# Editing an antibody against a DUF3866 family protein

The starting design was an antibody Fv set against a DUF3866 family protein from Promicromonosporaceae, possibly a single domain of it. Every structure and binding effect described here was predicted by computation, not measured.

Target sequence: MITWRTATVVSHAKAWTGAQELNVKLHTPLPGRPDDPHATVRALAYTQLVGTPHPGDHVLLNVSALARGLGTGGYALVVGLGQDSVAGP

Starting design: VH: QVQLVQSGAEVRKPGASVKVSCKASGDTFNEGAISWVRQAPGQGLEWMGGIFLLPNIPNYAQAFQGRVTITANESTSTAYMELSSLRSEDTAIYYCARGHDLNYLIIYWGAGTLVTVSS VL: DIQMTQSPSTLSASIGDRVTITCRASEGDDDFFAWYQQKPGKAPKLLIYKASTLQSGAPSRFSGSGSGTDFTLTISSLQPDDFATYYCQQNDAIHATFGGGTKLEIK

Predicted starting complex, target first:
């Protein structure tokens, strides 16, 4: 089961060819983590798939791995860019 | 409960290729990573590469770039590693390795597959 | 790729000793740093992840510490079951690297 979250990009972190690490602020807490409702998490963007999100952008994340609660760490996956308030649904 | 079952031992001549399989059971096999790690006799562990199952993107160690191909098939819960242009120095035990997060941390290890390359 | 320097390569110690093993990573990240234990003829097993988090089922005498680029594995009181080879691992978003290993032998 895929768990989705929206988030705002806070900053860029390390970069590799084709991949950008981001720090993002979740709009809604991870399942089972209500004690951290506005967590900053690390996210990975494969730039050929989703481009390079910039600070202030809204992103759609797959957080399923983080949400499973296995506790080993890792990235959320950027799966899309959100539309700004300019466009509708 | 996750079990990684690897294909059997292989013997090859220099210049050939080998493909090792790794079937996961007790695992949804839809996210996280599979790594391939080898160990030559009396030597340390060497990470060859891995694949994130979602988004199905492989990454390879520089030493193996161009010789190794890592793939995965979600429907059969099986990962593969193919190593080409074999040399005697490629004689090693080849482990498949599994983690559940978007990282290359290894939680479960297969029992290993011995690949022997001899002239 | 990340370069790893693990020391010592071989360590002789007695039961009951406090043992330390060190790793230095060219590009460190605590979230993605781990220690593995391997006994002869067996696959490795995860011992510590996120630099200092003990894996479920690992004995409490094992601890990890360090941050940035320098990491340490400590065994507080060596037991017979601890004679093995230990590997550190640093990974990032696209690569992983093991240290060269430390063979822990009975003195």
């Amino acid at each position: 089961m895929i768990t989705w979250r929206t988030a705002t990009v806070v900053s860029h972190a390390k970069a590799w060819t084709g991949a950008q690490e981001l720090n993002v602020k979740l709009h809604t807490p991870l399942p089972g983590r209500p004690d951290d409702p506005h967590a900053t998490v690390r996210a990975l963007a494969y730039t050929q798939l989703v481009g390079t999100p910039h600070p202030g952008d809204h992103v759609l994340l797959n957080v399923s791995a983080l949400a499973r609660g296995l506790g080993t760490g890792g990235y959320a996956l950027v799966v899309g860019l959100g539309q700004d308030s300019v466009a509708g649904p | 409960q996750v079990q990684l079952v690897q294909s059997g031992a292989e013997v090859r001549k220099p210049g050939a290729s080998v493909k090792v399989s790794c079937k996961a059971s007790g695992d949804t096999f839809n996210e996280g990573a599979i790594s391939w790690v080898r160990q030559a006799p009396g030597q340390g562990l060497e990470w060859m590469g891995g694949i994130f199952l979602l988004p199905n993107i492989p990454n390879y160690a520089q030493a193996f770039q161009g010789r190794v191909t890592i793939t995965a098939n979600e429907s059969t819960s099986t990962a593969y590693m193919e190593l080409s242009s074999l040399r005697s120095e490629d004689t090693a035990i080849y482990y498949c390795a599994r983690g559940h997060d978007l990282n290359y941390l290894i939680i479960y290890w297969g029992a290993g597959t011995l690949v022997t390359v001899s002239s | 790729d990340i370069q790893m320097t693990q020391s010592p390569s071989t360590l002789s110690a007695s039961i009951g000793d406090r043992v330390t093993i060190t790793c230095r990573a060219s590009e460190g990240d605590d979230d993605f740093f781990a220690w593995y234990q391997q006994k002869p003829g067996k696959a490795p097993k995860l011992l510590i992840y996120k630099a200092s988090t003990l894996q479920s089922g690992a004995p409490s005498r094992f601890s990890g510490s360090g941050s940035g680029t320098d990491f340490t594995l400590t065994i507080s009181s060596l037991q017979p079951d601890d004679f093995a080879t230990y590997y550190c691992q640093q990974n990032d978003a696209i690569h992983a690297t093991f240290g060269g290993g430390t063979k822990l032998e009975i003195k």

Numbering is sequential along each chain, with no antibody scheme. The heavy-chain CDR-H3 loop lay along target residues Arg68 to Tyr75, with its Leu102 against Leu44, Tyr75 and Leu77. CDR-H2 met the target around Tyr46. The light chain covered target Trp16 and faced Lys14 and Arg42 with acidic side chains.

Trial 1. Light-chain D29T replaced an aspartate salt-bridged to target Arg42, and light-chain Y49F trimmed a tyrosine resting on target Thr72. Computed binding stayed about level, and the starting design remained the running best. Phe49 still touched Thr72, while Thr29 made no lasting contact. The lost bridge may have been tolerable because light-chain Asp31 also paired with Arg42.

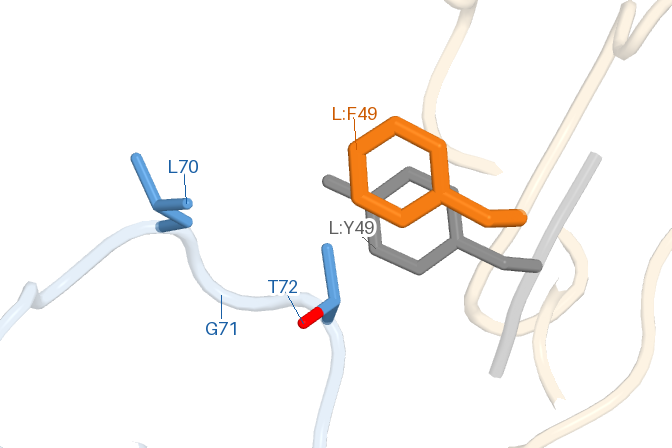
Light-chain Y49F near target Leu70, Gly71 and Thr72, with the old side chain gray, the new one orange and target residues blue. Throughout, dashed lines are the polar contacts of just the one model drawn; the discussion ignores those that don't recur across predictions.

Trial 2. Heavy-chain E31D shortened a glutamate that bridged to target Arg68 and hydrogen-bonded to Asn62 and the Ala65 backbone. Heavy-chain L105K put a charge on a side chain touching target Thr72. The predicted effect was negative. Asp31 kept only the salt bridge, Lys105 stayed against Thr72, and heavy-chain Asp101 and Leu102 lost target Gly73 and Leu44, respectively. The lysine may have unsettled CDR-H3.

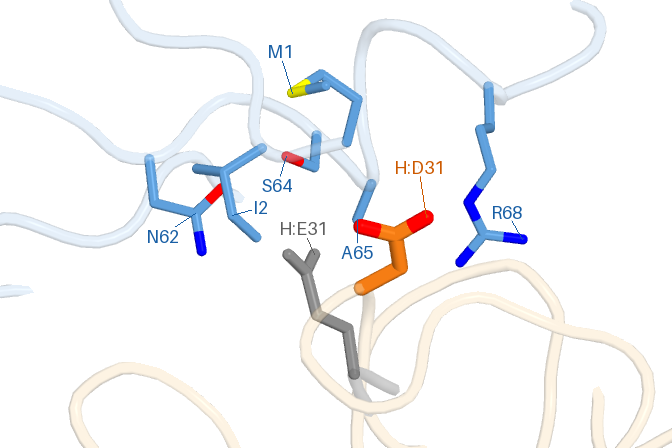
Heavy-chain E31D near target Asn62, Ala65 and Arg68.

Trial 3. Heavy-chain E31D, at the glutamate facing target Arg68, was now paired with light-chain I94M, at an isoleucine against target Trp16. Computed binding went up, and both edits entered the running best. Asp31 held Arg68, Met94 lay on Trp16, and heavy-chain Leu54 gained contact with target Leu77. Flexible methionine may fit the indole ring well. Since E31D appeared in both trials, the difference from trial 2 lay with its partner edits.

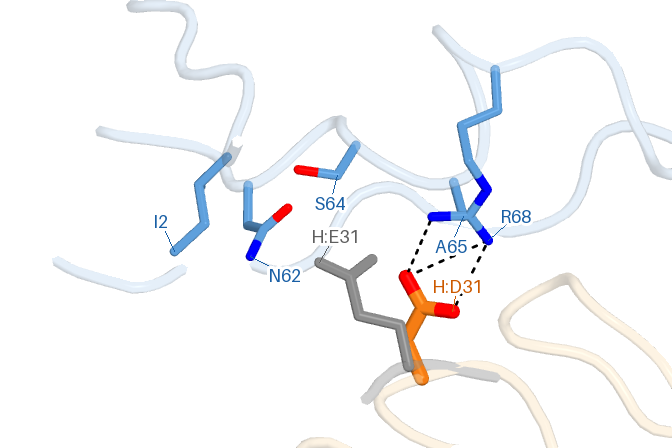
Heavy-chain E31D beside target Asn62, Ser64 and Arg68.

Trial 4. Light-chain D29Y and D92S removed aspartates that bridged to target Arg42 and Lys14, respectively; Asp92 also touched Trp16. The modelled interaction got much weaker. Tyr29 leaned on Lys14 and Ser92 on Trp16, but neither could form a salt bridge. Given the tolerance for D29T, losing the charge at 92 was the likelier cause, though the bulky tyrosine could have contributed.

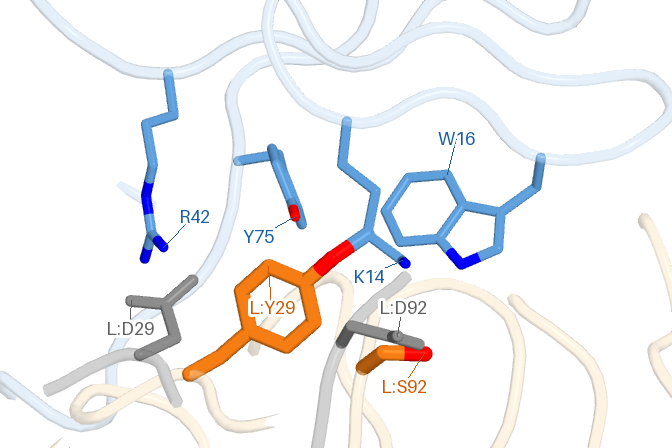
Light-chain D92S and D29Y with target Lys14, Trp16 and Arg42.

Trial 5. Heavy-chain P55V changed a proline against target Tyr46 and Leu77, and light-chain F32H a ring against target Arg42, Gly74 and Tyr75. The pair was computed to be strongly unfavorable. Val55 lost Leu77, and His32 hydrogen-bonded to Arg42 but left Gly74. Heavy-chain Leu102 also lost its backbone hydrogen bond with Tyr75. The new polar contact apparently could not make up for poorer packing.

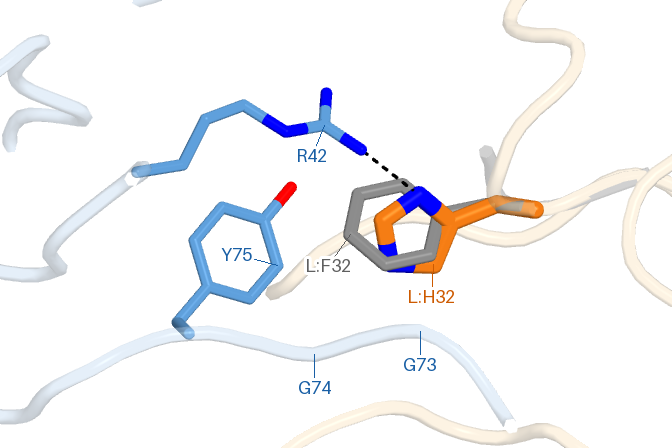
Light-chain F32H among target Arg42, Gly74 and Tyr75.

Trial 6. Light-chain D92E lengthened the aspartate at target Lys14 and Trp16, while light-chain A93S added a hydroxyl to an alanine nestled among target Trp16, Leu44 and Tyr75. Computed binding went down sharply. Glu92 kept the salt bridge but left Trp16, and Ser93 touched only Trp16. This corner seemed to need a close fit as well as the charge.

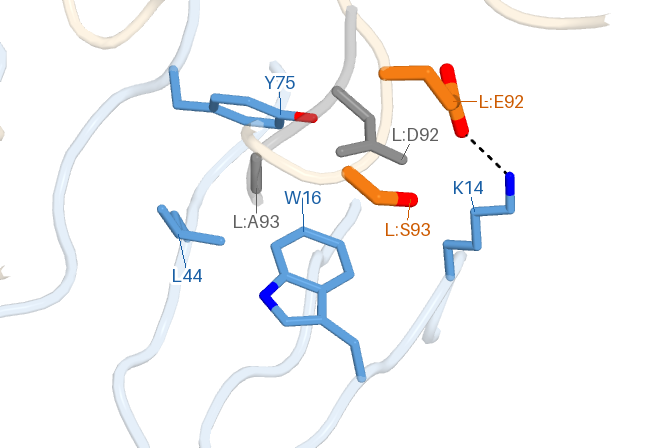
Light-chain A93S and D92E with target Lys14, Trp16, Leu44 and Tyr75.

Trial 7. Heavy-chain D101Y replaced an aspartate that touched target Gly71 and Gly73 and hydrogen-bonded to Thr72 and the Gly73 backbone. Heavy-chain N103D changed an asparagine that only grazed target Thr72 to Gly74. The predicted effect was positive, and both edits joined the running best. Tyr101 lay over Gly69 and Gly73, and Asp103 settled against Gly74. Glycines leave backbone exposed for a flat ring to cover, which may have outweighed the lost hydrogen bonds, although neither edit was tested alone.

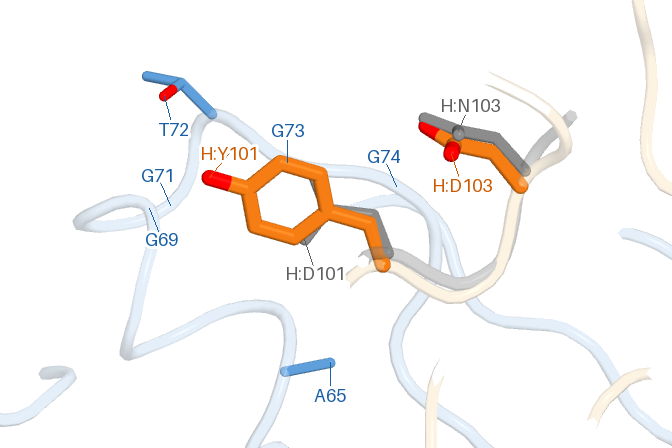
Heavy-chain D101Y and N103D along target Gly69, Thr72, Gly73 and Gly74.

Trial 8. Heavy-chain Y101Q took the ring off target Gly69 and Gly73, and light-chain F32H again altered the phenylalanine at target Arg42, Gly74 and Tyr75. The modelled interaction weakened greatly. Gln101 touched Gly74 and hydrogen-bonded to the Ala65 backbone, while His32 bonded to Arg42. As in trial 5, heavy-chain Leu102 lost its backbone bond with Tyr75, suggesting that histidine disturbed the neighboring loop.

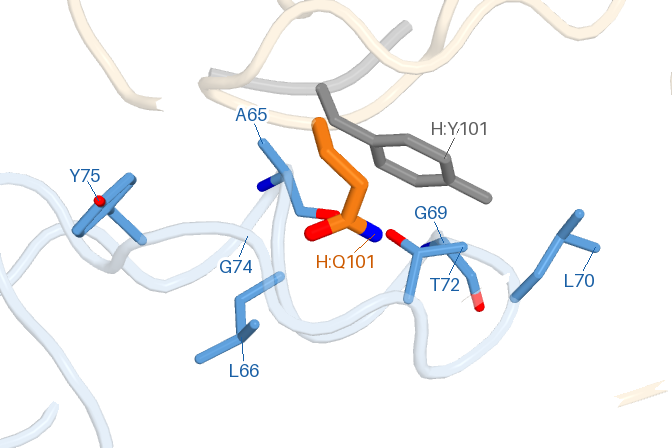
Heavy-chain Y101Q near target Ala65, Gly69 and Gly74.

Trial 9. Heavy-chain L54D and L102M changed leucines that both met target Leu77; Leu102 also contacted Leu44 and Tyr75. The predicted effect was strongly negative. Asp54 merely brushed Asn62 and Leu77, and Met102 kept Tyr75 and Leu77 but missed Leu44. A charge probably suited this greasy patch poorly, and unbranched methionine may have filled it less well.

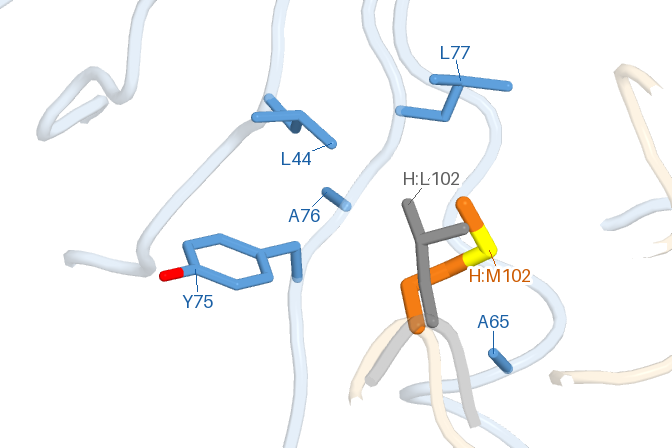
Heavy-chain L102M facing target Leu44, Tyr75 and Leu77.

Trial 10. Heavy-chain L102I reshaped the leucine among target Leu44, Tyr75 and Leu77, and light-chain F32L removed the ring at target Arg42, Gly74 and Tyr75. Computed binding dropped a long way. Ile102 kept its packing and backbone bond with Tyr75 but reached neither leucine, and Leu32 lost Gly74. Isoleucine branches closer to the backbone, so equal size likely did not mean equal reach.

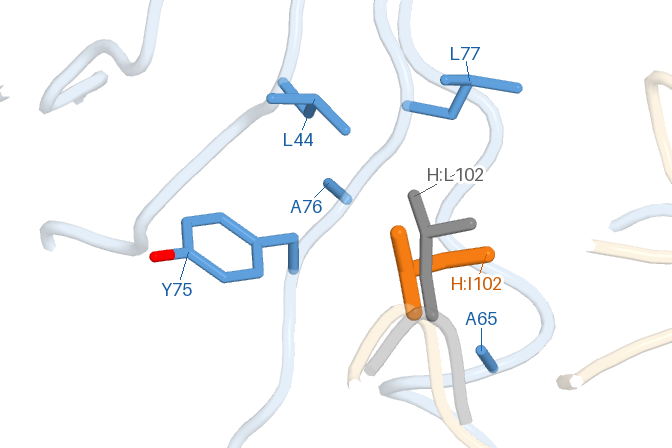
Heavy-chain L102I with target Leu44, Tyr75 and Leu77.

Trial 11. Heavy-chain I57W enlarged a residue touching target Tyr46, and heavy-chain Y101D put aspartate back in place of the ring over target Gly69 and Gly73. This was computed to be highly unfavorable. Trp57 found no partner beyond Tyr46, and Asp101 hydrogen-bonded to Thr72 without covering the glycines. Losing that cover, or placing another acid near heavy-chain Asp103, may have hurt, as may the tryptophan's bulk.

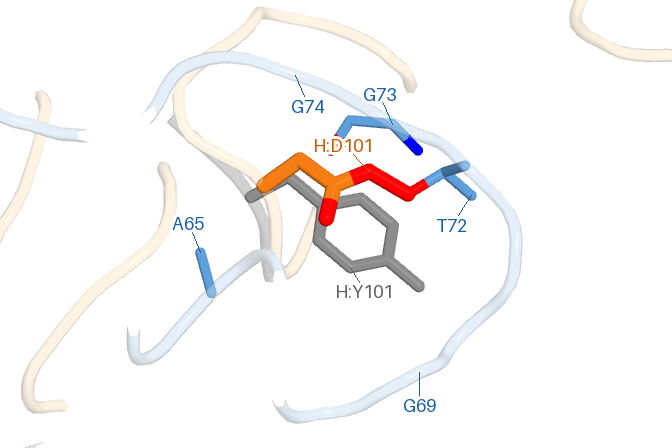
Heavy-chain Y101D near target Gly69, Thr72 and Gly73.

Trial 12. Heavy-chain L54I altered the leucine on target Leu77, and heavy-chain Y101K swapped the tyrosine on target Gly69 and Gly73 for lysine. The modelled interaction got weaker. Ile54 hardly reached Leu77, and Lys101 offered only a hydrogen bond to the Gly71 backbone. Both edits gave up packing, a plausible source of the decline.

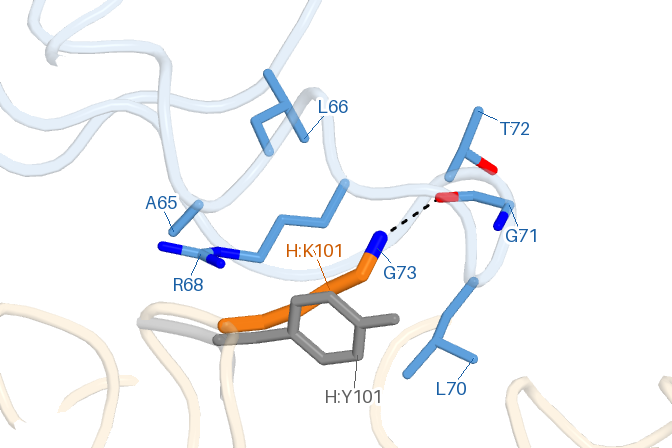
Heavy-chain Y101K near target Gly71, Thr72 and Gly73.

Trial 13. Heavy-chain L102V shortened the side chain spanning target Leu44, Tyr75 and Leu77, and light-chain M94H placed an imidazole at target Trp16. Computed binding fell steeply. His94 still met Trp16, but Val102, like isoleucine before it, held only Tyr75. Its backbone bond survived, which suggested that the side chain's reach mattered too.

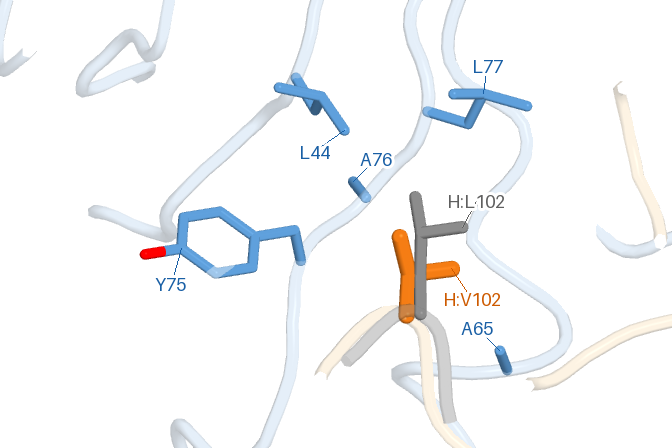
Heavy-chain L102V opposite target Leu44, Tyr75 and Leu77.

Trial 14. Heavy-chain Y101R replaced the ring over target Gly69 and Gly73, while light-chain A93G deleted the methyl among target Trp16, Leu44 and Tyr75. The predicted effect was severely negative. The complex could not be placed with confidence, so no contacts explain the result. In general, glycine at such a site could leave a gap and loosen the loop.

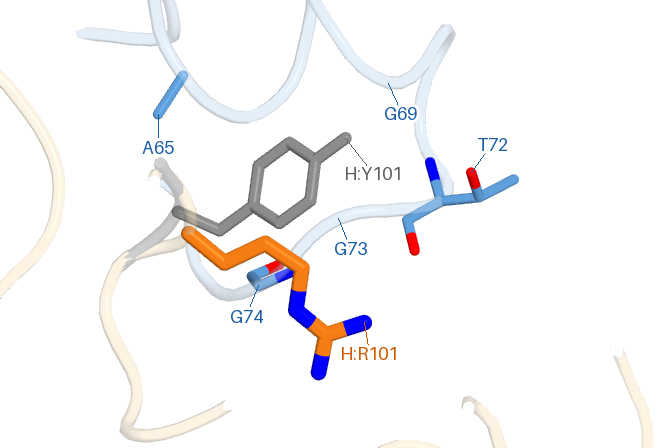
Heavy-chain Y101R, laid onto the earlier design's pose, near target Gly69, Thr72 and Gly73.

Trial 15. Heavy-chain Y101E put an acid where tyrosine covered target Gly69 and Gly73, and light-chain M94I restored the original residue at target Trp16. Computed binding went down. Glu101 touched Ala65, Thr72 and Gly73 but not Gly69, and Ile94 remained on Trp16. Each edit replaced a residue from an earlier gain, and the contacts did not show which mattered more.

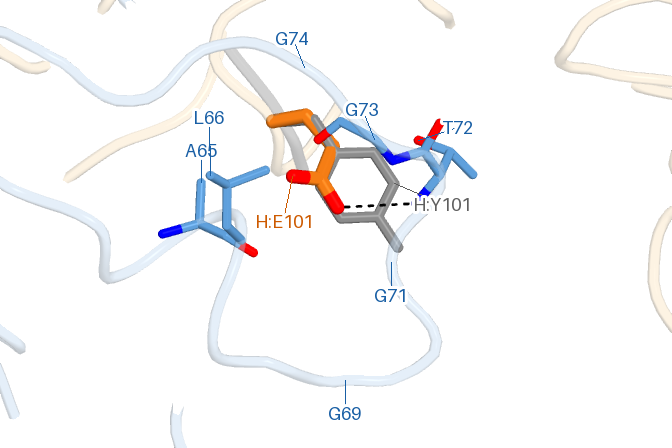
Heavy-chain Y101E with target Ala65, Gly69, Thr72 and Gly73.

Trial 16. Heavy-chain L102N made the residue at target Leu44, Tyr75 and Leu77 polar, and light-chain D29I removed a salt bridge to target Arg42. The combination was computed to be very unfavorable. No reliable pose emerged, so any explanation is tentative, but burying an amide among nonpolar side chains is usually costly.

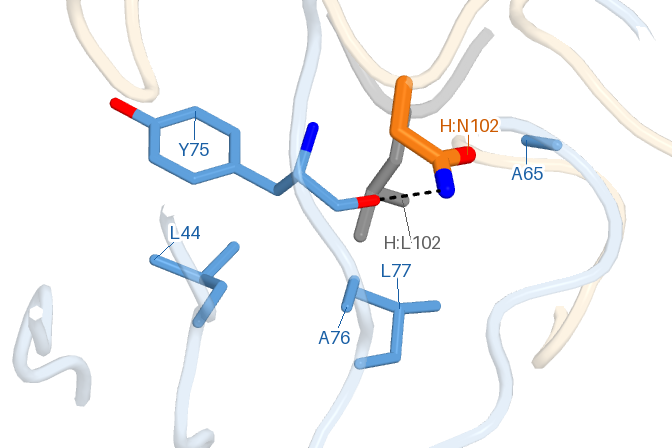
Heavy-chain L102N near target Leu44, Tyr75 and Leu77.

Trial 17. Heavy-chain F52W enlarged a ring that skimmed target Leu44 and Tyr46, and light-chain D29E lengthened an aspartate bridged to target Arg42. The modelled interaction became far weaker. Trp52 pressed against Leu44 and Tyr75, but heavy-chain Leu54 and Pro55 lost target Leu77 and Leu49, respectively. Glu29 kept its bridge while approaching target Glu21. Crowding and like-charge repulsion were both plausible causes.

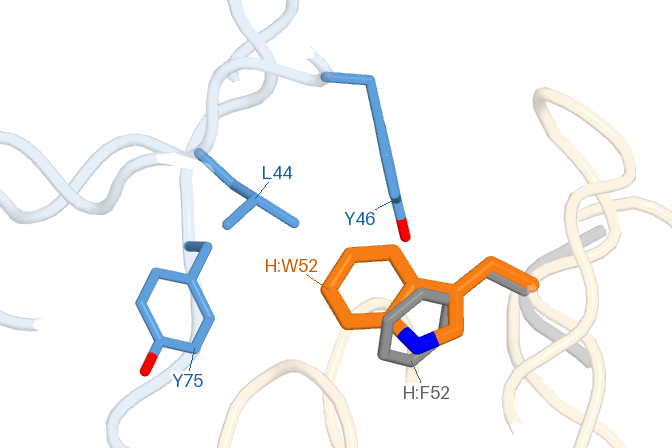
Heavy-chain F52W beside target Leu44, Tyr46 and Tyr75.

Trial 18. Heavy-chain D31V removed the acid paired with target Arg68, and light-chain K50H changed a lysine lying on target Thr72. The edits were computed to be unfavorable. Val31 touched Ala65, and His50 added a hydrogen bond to the Thr72 backbone. These contacts probably did not repay the lost salt bridge.

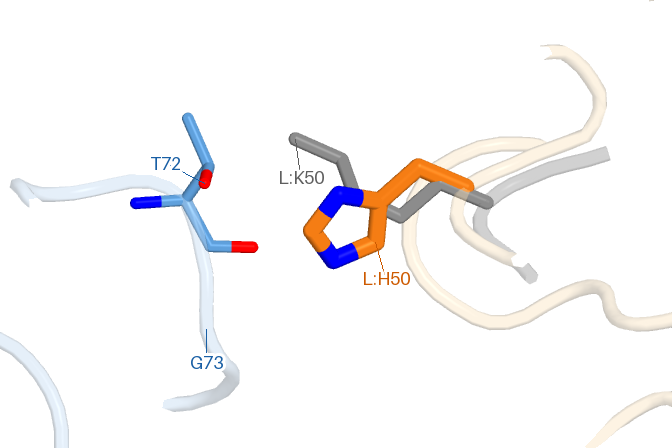
Light-chain K50H near target Thr72 and Gly73.

The best design overall came from trial 7 and carried heavy-chain E31D, D101Y and N103D with light-chain I94M. Its predicted binding was stronger than the starting design's, and its interface was modelled with confidence.

Final design: VH: QVQLVQSGAEVRKPGASVKVSCKASGDTFNDGAISWVRQAPGQGLEWMGGIFLLPNIPNYAQAFQGRVTITANESTSTAYMELSSLRSEDTAIYYCARGHYLDYLIIYWGAGTLVTVSS VL: DIQMTQSPSTLSASIGDRVTITCRASEGDDDFFAWYQQKPGKAPKLLIYKASTLQSGAPSRFSGSGSGTDFTLTISSLQPDDFATYYCQQNDAMHATFGGGTKLEIK

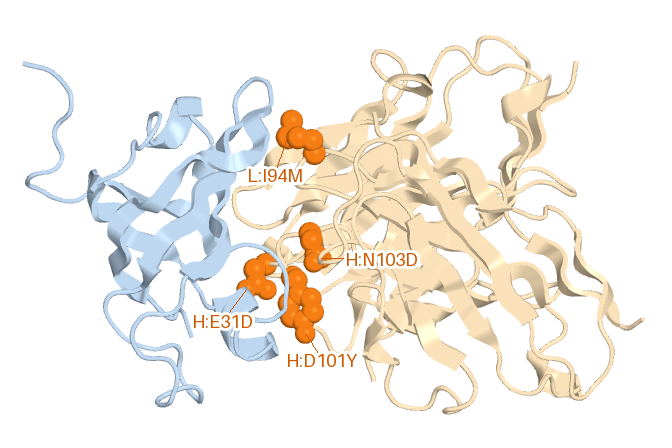
The whole final complex, with the target pale blue, the binder pale orange and side chains that differ from the start as orange spheres.

Because edits came in pairs, the preferences at single positions are inferences. At the center, the predictions favor heavy-chain Leu102, which spanned target Leu44, Tyr75 and Leu77 and bonded to the Tyr75 backbone. Every replacement that could be placed lost Leu44. Around it they favor nonpolar side chains that fit closely: heavy-chain Leu54, Pro55 and Ile57 on the target's Tyr46 and Leu77 patch, and light-chain Phe32 and a small Ala93 beside target Tyr75, with Met94 on target Trp16.

Along the target's glycine-rich loop, the predictions favor a flat ring at heavy-chain 101, accompanied by Asp103. At the edges they favor short acids, with heavy-chain Asp31 facing target Arg68 and light-chain Asp92 facing target Lys14, while the salt bridge from light-chain Asp29 looked more dispensable. They argue against polar or beta-branched residues at heavy-chain 102, extra bulk in CDR-H2, a longer acid near target Glu21, and trading close packing for an added hydrogen bond.